A nanobody against Helicobacter pylori beta-lactamase, side chain by side chain

A glutamate on a helix of Helicobacter pylori beta-lactamase sits where two loops of a designed nanobody meet, with side chains from both CDR2 and CDR3 hydrogen bonding to it. Around it lies a mostly helical site, rich in acidic residues, with a nonpolar patch in the middle. All structures and binding outcomes here are computed predictions, and none has been measured.

The target sequence is: MASQTPKELVDLGMLSYGKQDFSKARKYFERACNLNYGGGCGALGDLYDDGKGVEKNLTKAAYLYSKACELKESFGCGALAVLYINGQGVEKNLTKADQYISKACKLGDQEACEVLKEK

The starting nanobody is: EVQLLESGGGEVQPGGSLRLSCAASGFSFHLASLSWYRQAPGKQREWVSVITAYGNIKYAESVKGRFTISRDNAKNTLYLQMSSLRAEDTAVYYCAKFPFGAINYGEDSVDYWGQGTLVTVKP

This is the structural model for those sequences.
Amino acid sequence: MASQTPKELVDLGMLSYGKQDFSKARKYFERACNLNYGGGCGALGDLYDDGKGVEKNLTKAAYLYSKACELKESFGCGALAVLYINGQGVEKNLTKADQYISKACKLGDQEACEVLKEK
Amino acid sequence: EVQLLESGGGEVQPGGSLRLSCAASGFSFHLASLSWYRQAPGKQREWVSVITAYGNIKYAESVKGRFTISRDNAKNTLYLQMSSLRAEDTAVYYCAKFPFGAINYGEDSVDYWGQGTLVTVKP
């Protein structure tokens, strides 16, 4: 079998997710994240956030979103900002939330950009 | 599976108040942007209010100052506090979910709808 790219791994993870095979989805997202693909880290973070295929763990979700954000995935920056807004898995911190909203905006999250304009 | 279940509708006199709830399950609630829509008899469904995942709130002009949208992420519940109700507020009220990162909150961008709850403002 040919080796799989990180994007192909995420695509396989999403297919497994759609079939509700969350254990398989997790393994694919882990492999993609271990290859430093931000989309894999963000998707893995979402599994921990929602407790699908793993025990819900918002602290681990925050870590994985942070890694996705460092890998320039706007979803990771935005999701982490939401966790700081609500104090979920991290201590509530609106200053940090604003910093991650700014990063999400710069990475193409138009909603995040609109939030910044309203401040 | 995504579920959105509205409640709190009923009959009320003009000037009265009601609180609608939308209980959500099957998704990461705190990452969703959420809206209320309403549909009066014989009319098209219209947007009422939105609260984004980031906490931004917007209202249709017709309800501004009378309706308050809120969310409780610990309870996975969206609320609409309605006050100073008028006959023209009579409608079925729907809870609506958008995917994270939606670029607009138009009806065509909604990915899941609730079943609706009826609000009747008596003359």

Numbering runs sequentially along each chain, with no antibody scheme, which makes that glutamate E111. The binder's T52 and Y105 hydrogen bond to it, while its L31, Y54 and F100 cover the patch around target G78, A79 and V82. Each design below is made from, and compared with, the best so far, called the parent.

L31→D appears to impair predicted binding to the target. In the parent, this CDR1 leucine rests against target A79 and V82. The variant has no reliable modelled placement, but a charged group is probably a poor match for that nonpolar surface.

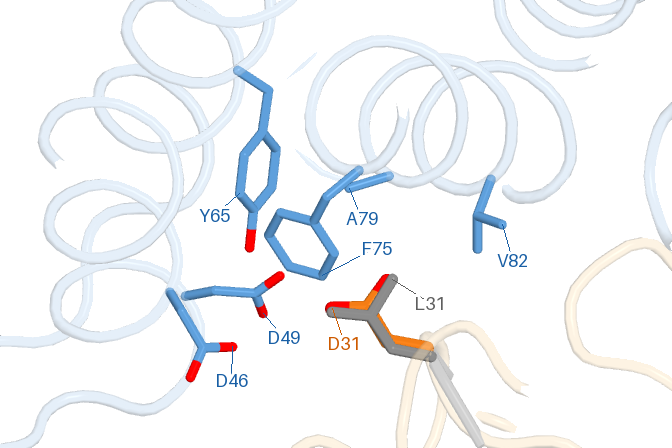
L31→D laid onto the parent's pose near target F75, A79 and V82, with the old side chain gray, the new one orange and target residues blue. Dashes in these pictures mark polar contacts in a single prediction; some don't hold up in repeat predictions, and the text doesn't count them.

Following F27→Y, computed affinity decreases relative to the parent. F27, also in CDR1, only grazes target D50. The variant's position is uncertain, and the contacts do not explain why an added hydroxyl should matter.

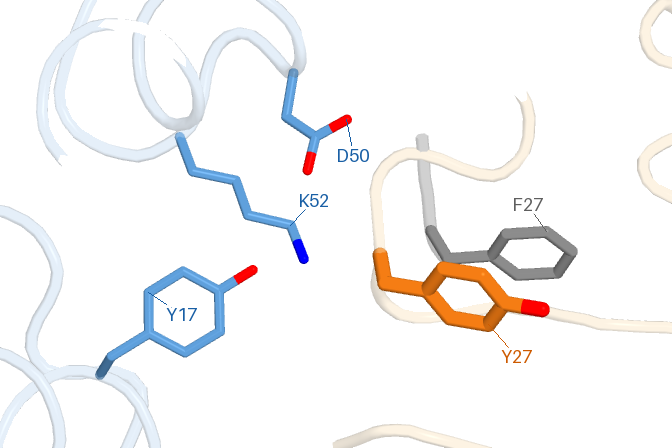
F27→Y with target Y17, D50 and K52.

When N56→P is introduced, the complex is predicted to be weaker. The CDR2 asparagine hydrogen bonds to target E118. Proline cannot donate that bond and may also distort the loop, though there is no dependable structure to check.

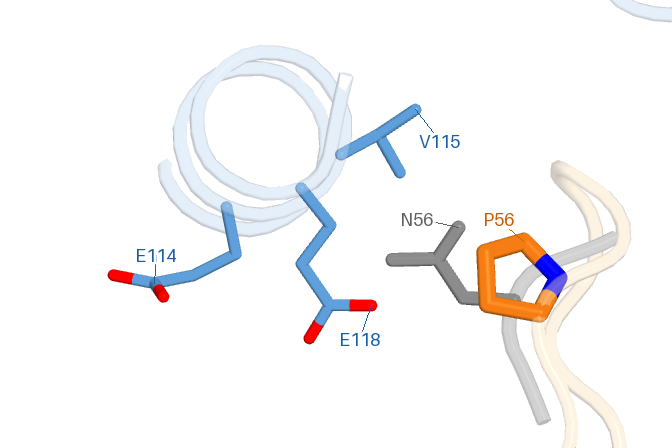
N56→P with target E114, V115 and E118.

Modelled binding strength for the S28→E variant seems lower than for the parent. S28 in CDR1 lightly brushes target D46, D49 and D50. No clear binding mode emerges for the variant, and repulsion between the glutamate and these aspartates is a likely cause.

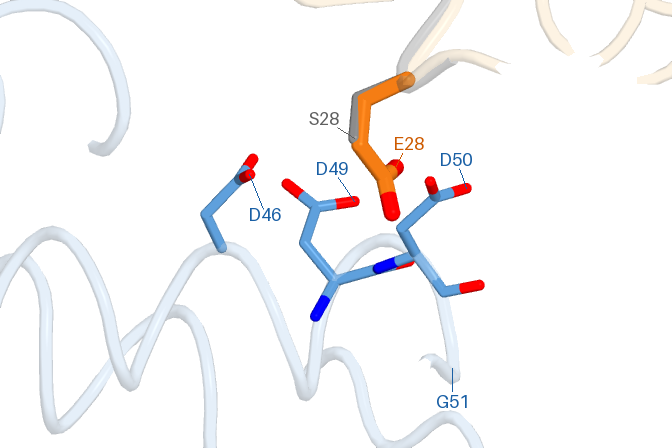
S28→E laid onto the parent's pose beside target D46, D49 and D50.

As far as predicted binding goes, N56→R is beneficial. Where asparagine offers a hydrogen bond to target E118, arginine forms salt bridges with E111 and E118 and lies along E114 and V115. Its length and positive charge seem well suited to this acidic helix. This design becomes the parent.

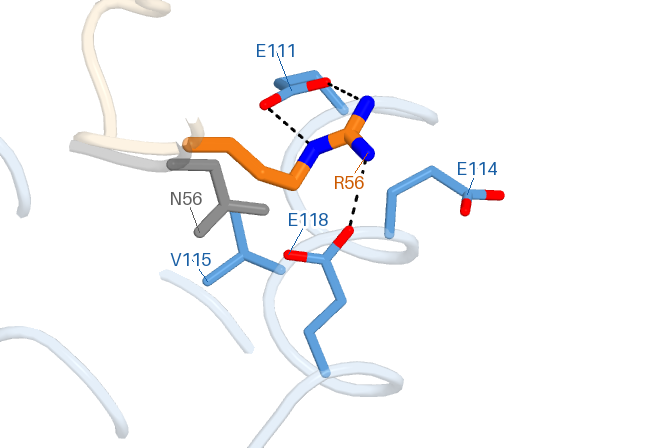
N56→R with target E111, E114, V115 and E118.

S28→T appears to improve computed binding. In the current parent, serine hydrogen bonds to target D46. Threonine keeps that bond and also settles against D49 and D50, suggesting that its methyl group adds a closer fit without adding charge. T28 is carried forward with R56.

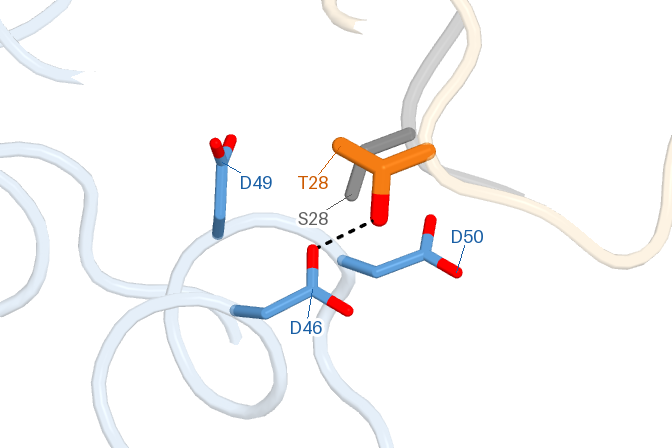
S28→T with target D46, D49 and D50.

After R56→Y, expected affinity falls far below the parent's. The variant cannot be placed with confidence, but a neutral ring has no way to replace arginine's salt bridges to target E111 and E118. Size alone does not seem to be enough here.

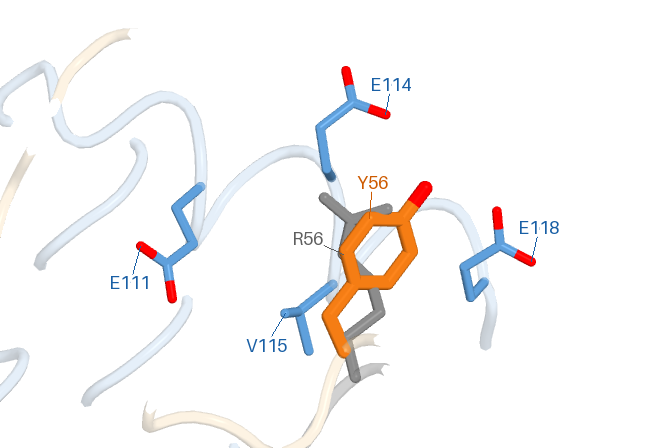
R56→Y with target E111, E114, V115 and E118.

When R56→N restores the starting residue, the modelled complex is weaker. Asparagine hydrogen bonds to target E118, but arginine's salt bridges and packing are gone, as is the bond from binder T52 to target E111. Arginine thus keeps its advantage with T28 in place, and it stays.

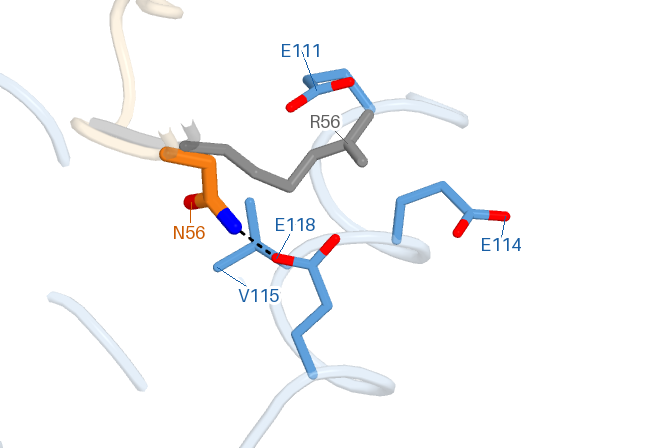
R56→N with target E111, E114, V115 and E118.

Predicted binding strength for the I103→G/G106→D variant is far higher than for the parent. In CDR3, I103 leans on target Q110, whereas glycine only skims Q110, E111 and E114. Position 106 makes no lasting contact before or after.

The gains appear elsewhere: binder G101 forms a backbone-to-backbone hydrogen bond with target Q110, Y54 reaches target I85, and F100 meets target V82. Glycine may let the loop sit closer, but the substitutions arrive together, so neither can be given the credit. Both join the parent.

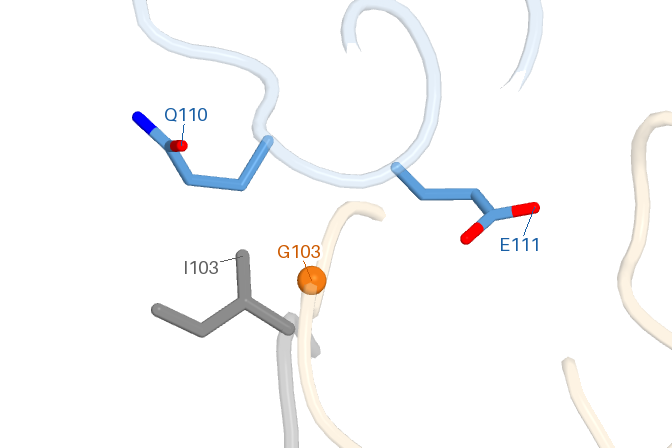
I103→G with target Q110 and E111.

For computed binding, T28→S is detrimental. Threonine's hydrogen bond to target D46 and its packing against D49 and D50 fade to glancing contact. Farther away, binder L31 loses target F75, Y54 loses target I85, and K58 loses a salt bridge to target E118. The methyl group may help seat the whole binder, and T28 is retained.

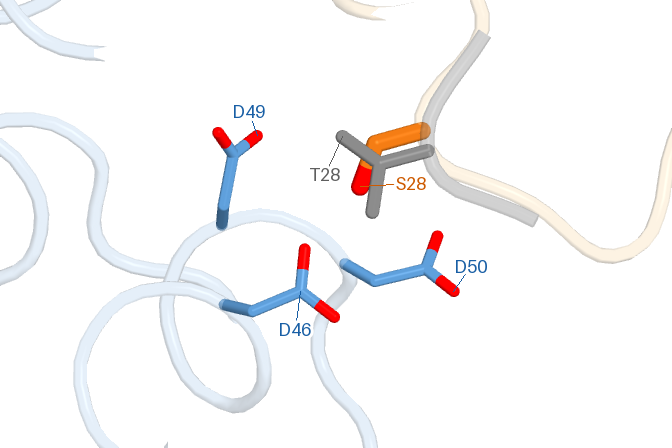
T28→S with target D46, D49 and D50.

Y54→F appears to impair predicted binding severely. This CDR2 tyrosine nestles among target G78, V82, I85, I101, E111, A112 and V115 and hydrogen bonds to D109. Phenylalanine keeps most of those neighbours but loses D109 and I85. Binder F100 also loses target G78 and V82, and the bond from G101 to target Q110 disappears. Since only a hydroxyl is removed, its bond probably anchors the ring and helps position CDR3.

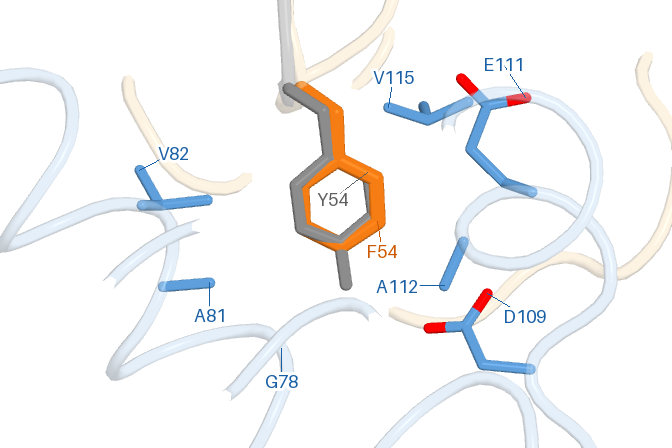
Y54→F among target G78, V82, D109, E111 and V115.

Following Y54→V, modelled affinity decreases sharply, and no trustworthy arrangement of the complex emerges. Valine is nonpolar, but presumably too short to fill the tyrosine's pocket, and it has no hydroxyl for target D109.

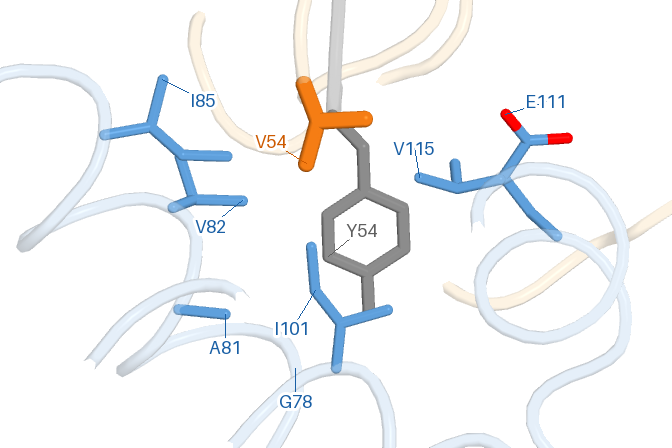
Y54→V laid onto the parent's pose among target V82, I85, I101 and V115.

With Y54→E introduced, the complex is expected to be much weaker. Its geometry is uncertain, but in the parent's pose the glutamate would bring negative charge into a largely nonpolar pocket bordered by target D109 and E111. That likely compounds the loss of the ring.

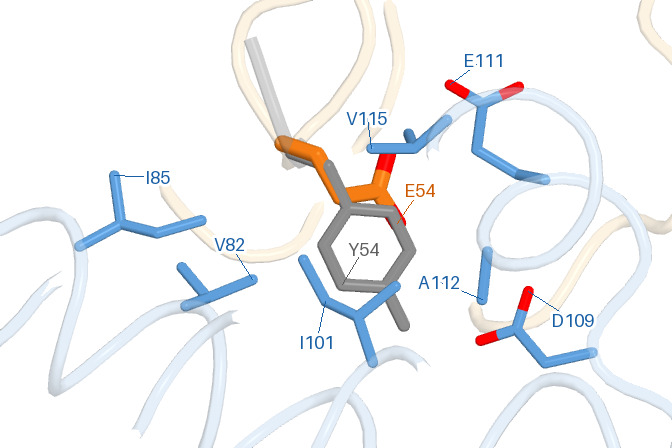
Y54→E laid onto the parent's pose among target V82, I101, D109 and E111.

Computed binding strength for the T52→R variant seems far lower than for the parent. The small CDR2 threonine tucks against target E111 and hydrogen bonds to it. Arginine looks like a natural partner for glutamate, yet the variant finds no convincing placement. There may simply be too little room.

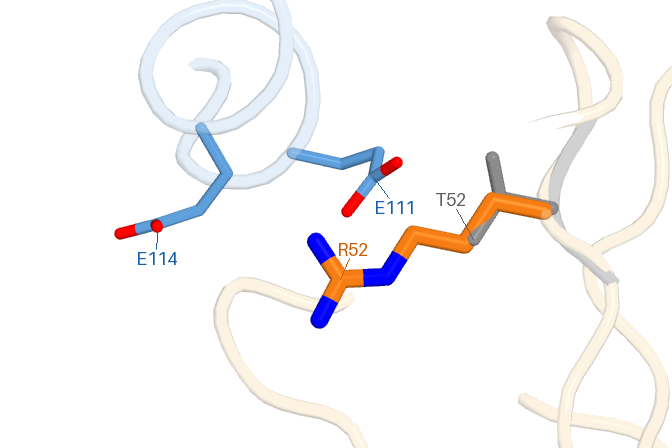
T52→R laid onto the parent's pose near target E111 and E114.

In terms of predicted binding, T52→E/Y105→R is detrimental. Both original residues hydrogen bond to target E111. Now E52 puts a like charge beside it, while R105 in CDR3 forms a salt bridge with target E114. Binder S33 gains a hydrogen bond to E111, but R56 loses its salt bridge there. Repulsion at position 52 is a plausible cause, although this design cannot separate the two effects.

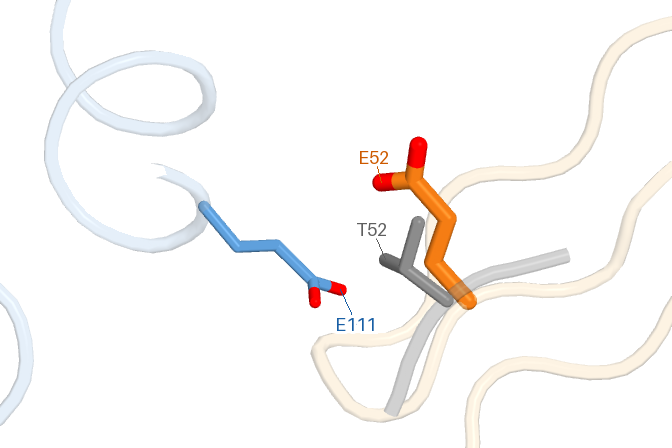
T52→E with target E111.

H30→S/R56→N appears to weaken modelled binding greatly. H30 in CDR1 hydrogen bonds to target D49 and rests on Q88, whereas serine hardly reaches V82, N86 and Q88. N56 again trades salt bridges for a hydrogen bond to target E118. Binder T28 and Y54 lose packing against target D50 and D109, respectively, and G101 loses its bond to target Q110. The drop exceeds that for R56→N alone, which hints at a role for H30, but the parents differ.

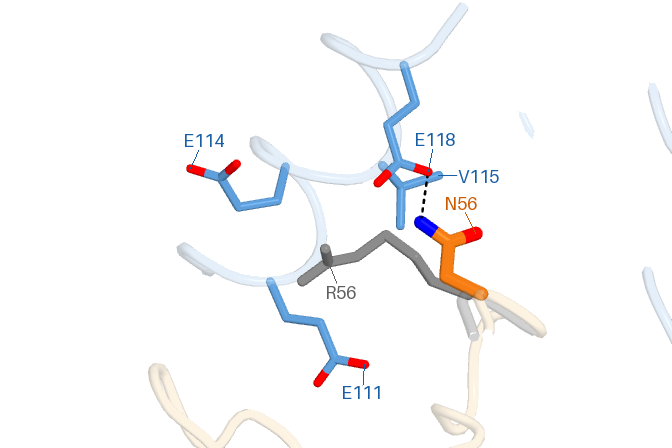
R56→N with target E111, E114, V115 and E118.

Following H30→Y, predicted affinity decreases steeply relative to the parent. Tyrosine keeps the contacts with target D49 and Q88 and adds V82 and L83, while the binder's framework residue N73 gains a hydrogen bond to target N86. However, binder T28 switches its hydrogen bond from target D46 to D50 and loses its packing. The larger ring may displace CDR1, though the contacts do not fully explain so large a loss.

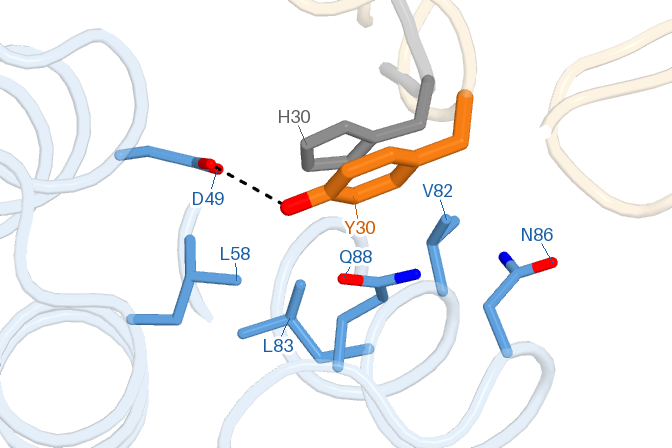
H30→Y with target D49, V82, L83, N86 and Q88.

The best design overall carries S28→T/N56→R/I103→G/G106→D. It is predicted to bind far better than the start, with a confidently modelled interface.

Its sequence is: EVQLLESGGGEVQPGGSLRLSCAASGFTFHLASLSWYRQAPGKQREWVSVITAYGRIKYAESVKGRFTISRDNAKNTLYLQMSSLRAEDTAVYYCAKFPFGAGNYDEDSVDYWGQGTLVTVKP

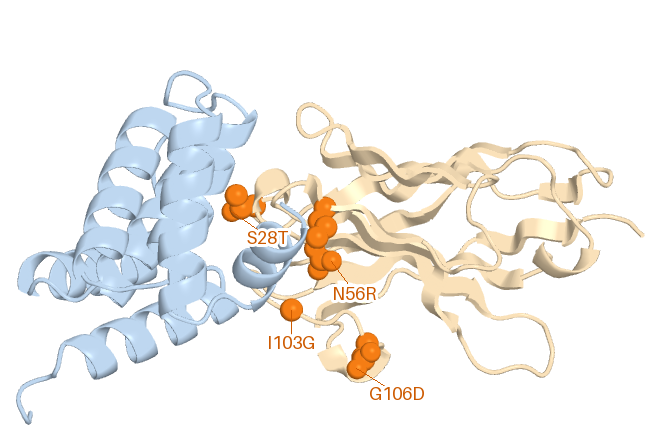
The whole final complex, with the target pale blue, the binder pale orange and side chains that differ from the start as orange spheres.

Against this target, the predictions favor a binder that covers the nonpolar patch and meets the surrounding acids with well-fitted hydrogen bond donors. At the centre, binder position 54 calls for tyrosine, with a ring for the pocket and a hydroxyl for target D109, supported by nonpolar L31 and F100. Arginine is preferred at 56, bridging target E111 and E118, with K58 alongside. Compact T52 and aromatic Y105 supply hydroxyls to E111. In CDR1, threonine at 28 and histidine at 30 best suit the target's aspartate cluster, and phenylalanine is preferred to tyrosine at 27. In CDR3, G103 and D106 are favored as a pair, with the G101 backbone bonding to the target's.

The predictions disfavor acidic side chains at 28, 31 and 54, and probably at 52, as well as asparagine, proline or tyrosine in place of R56. They also warn against arginine at 52 and tyrosine at 30: an opposite charge or extra contact seems to help only where the rest of the interface can stay in place.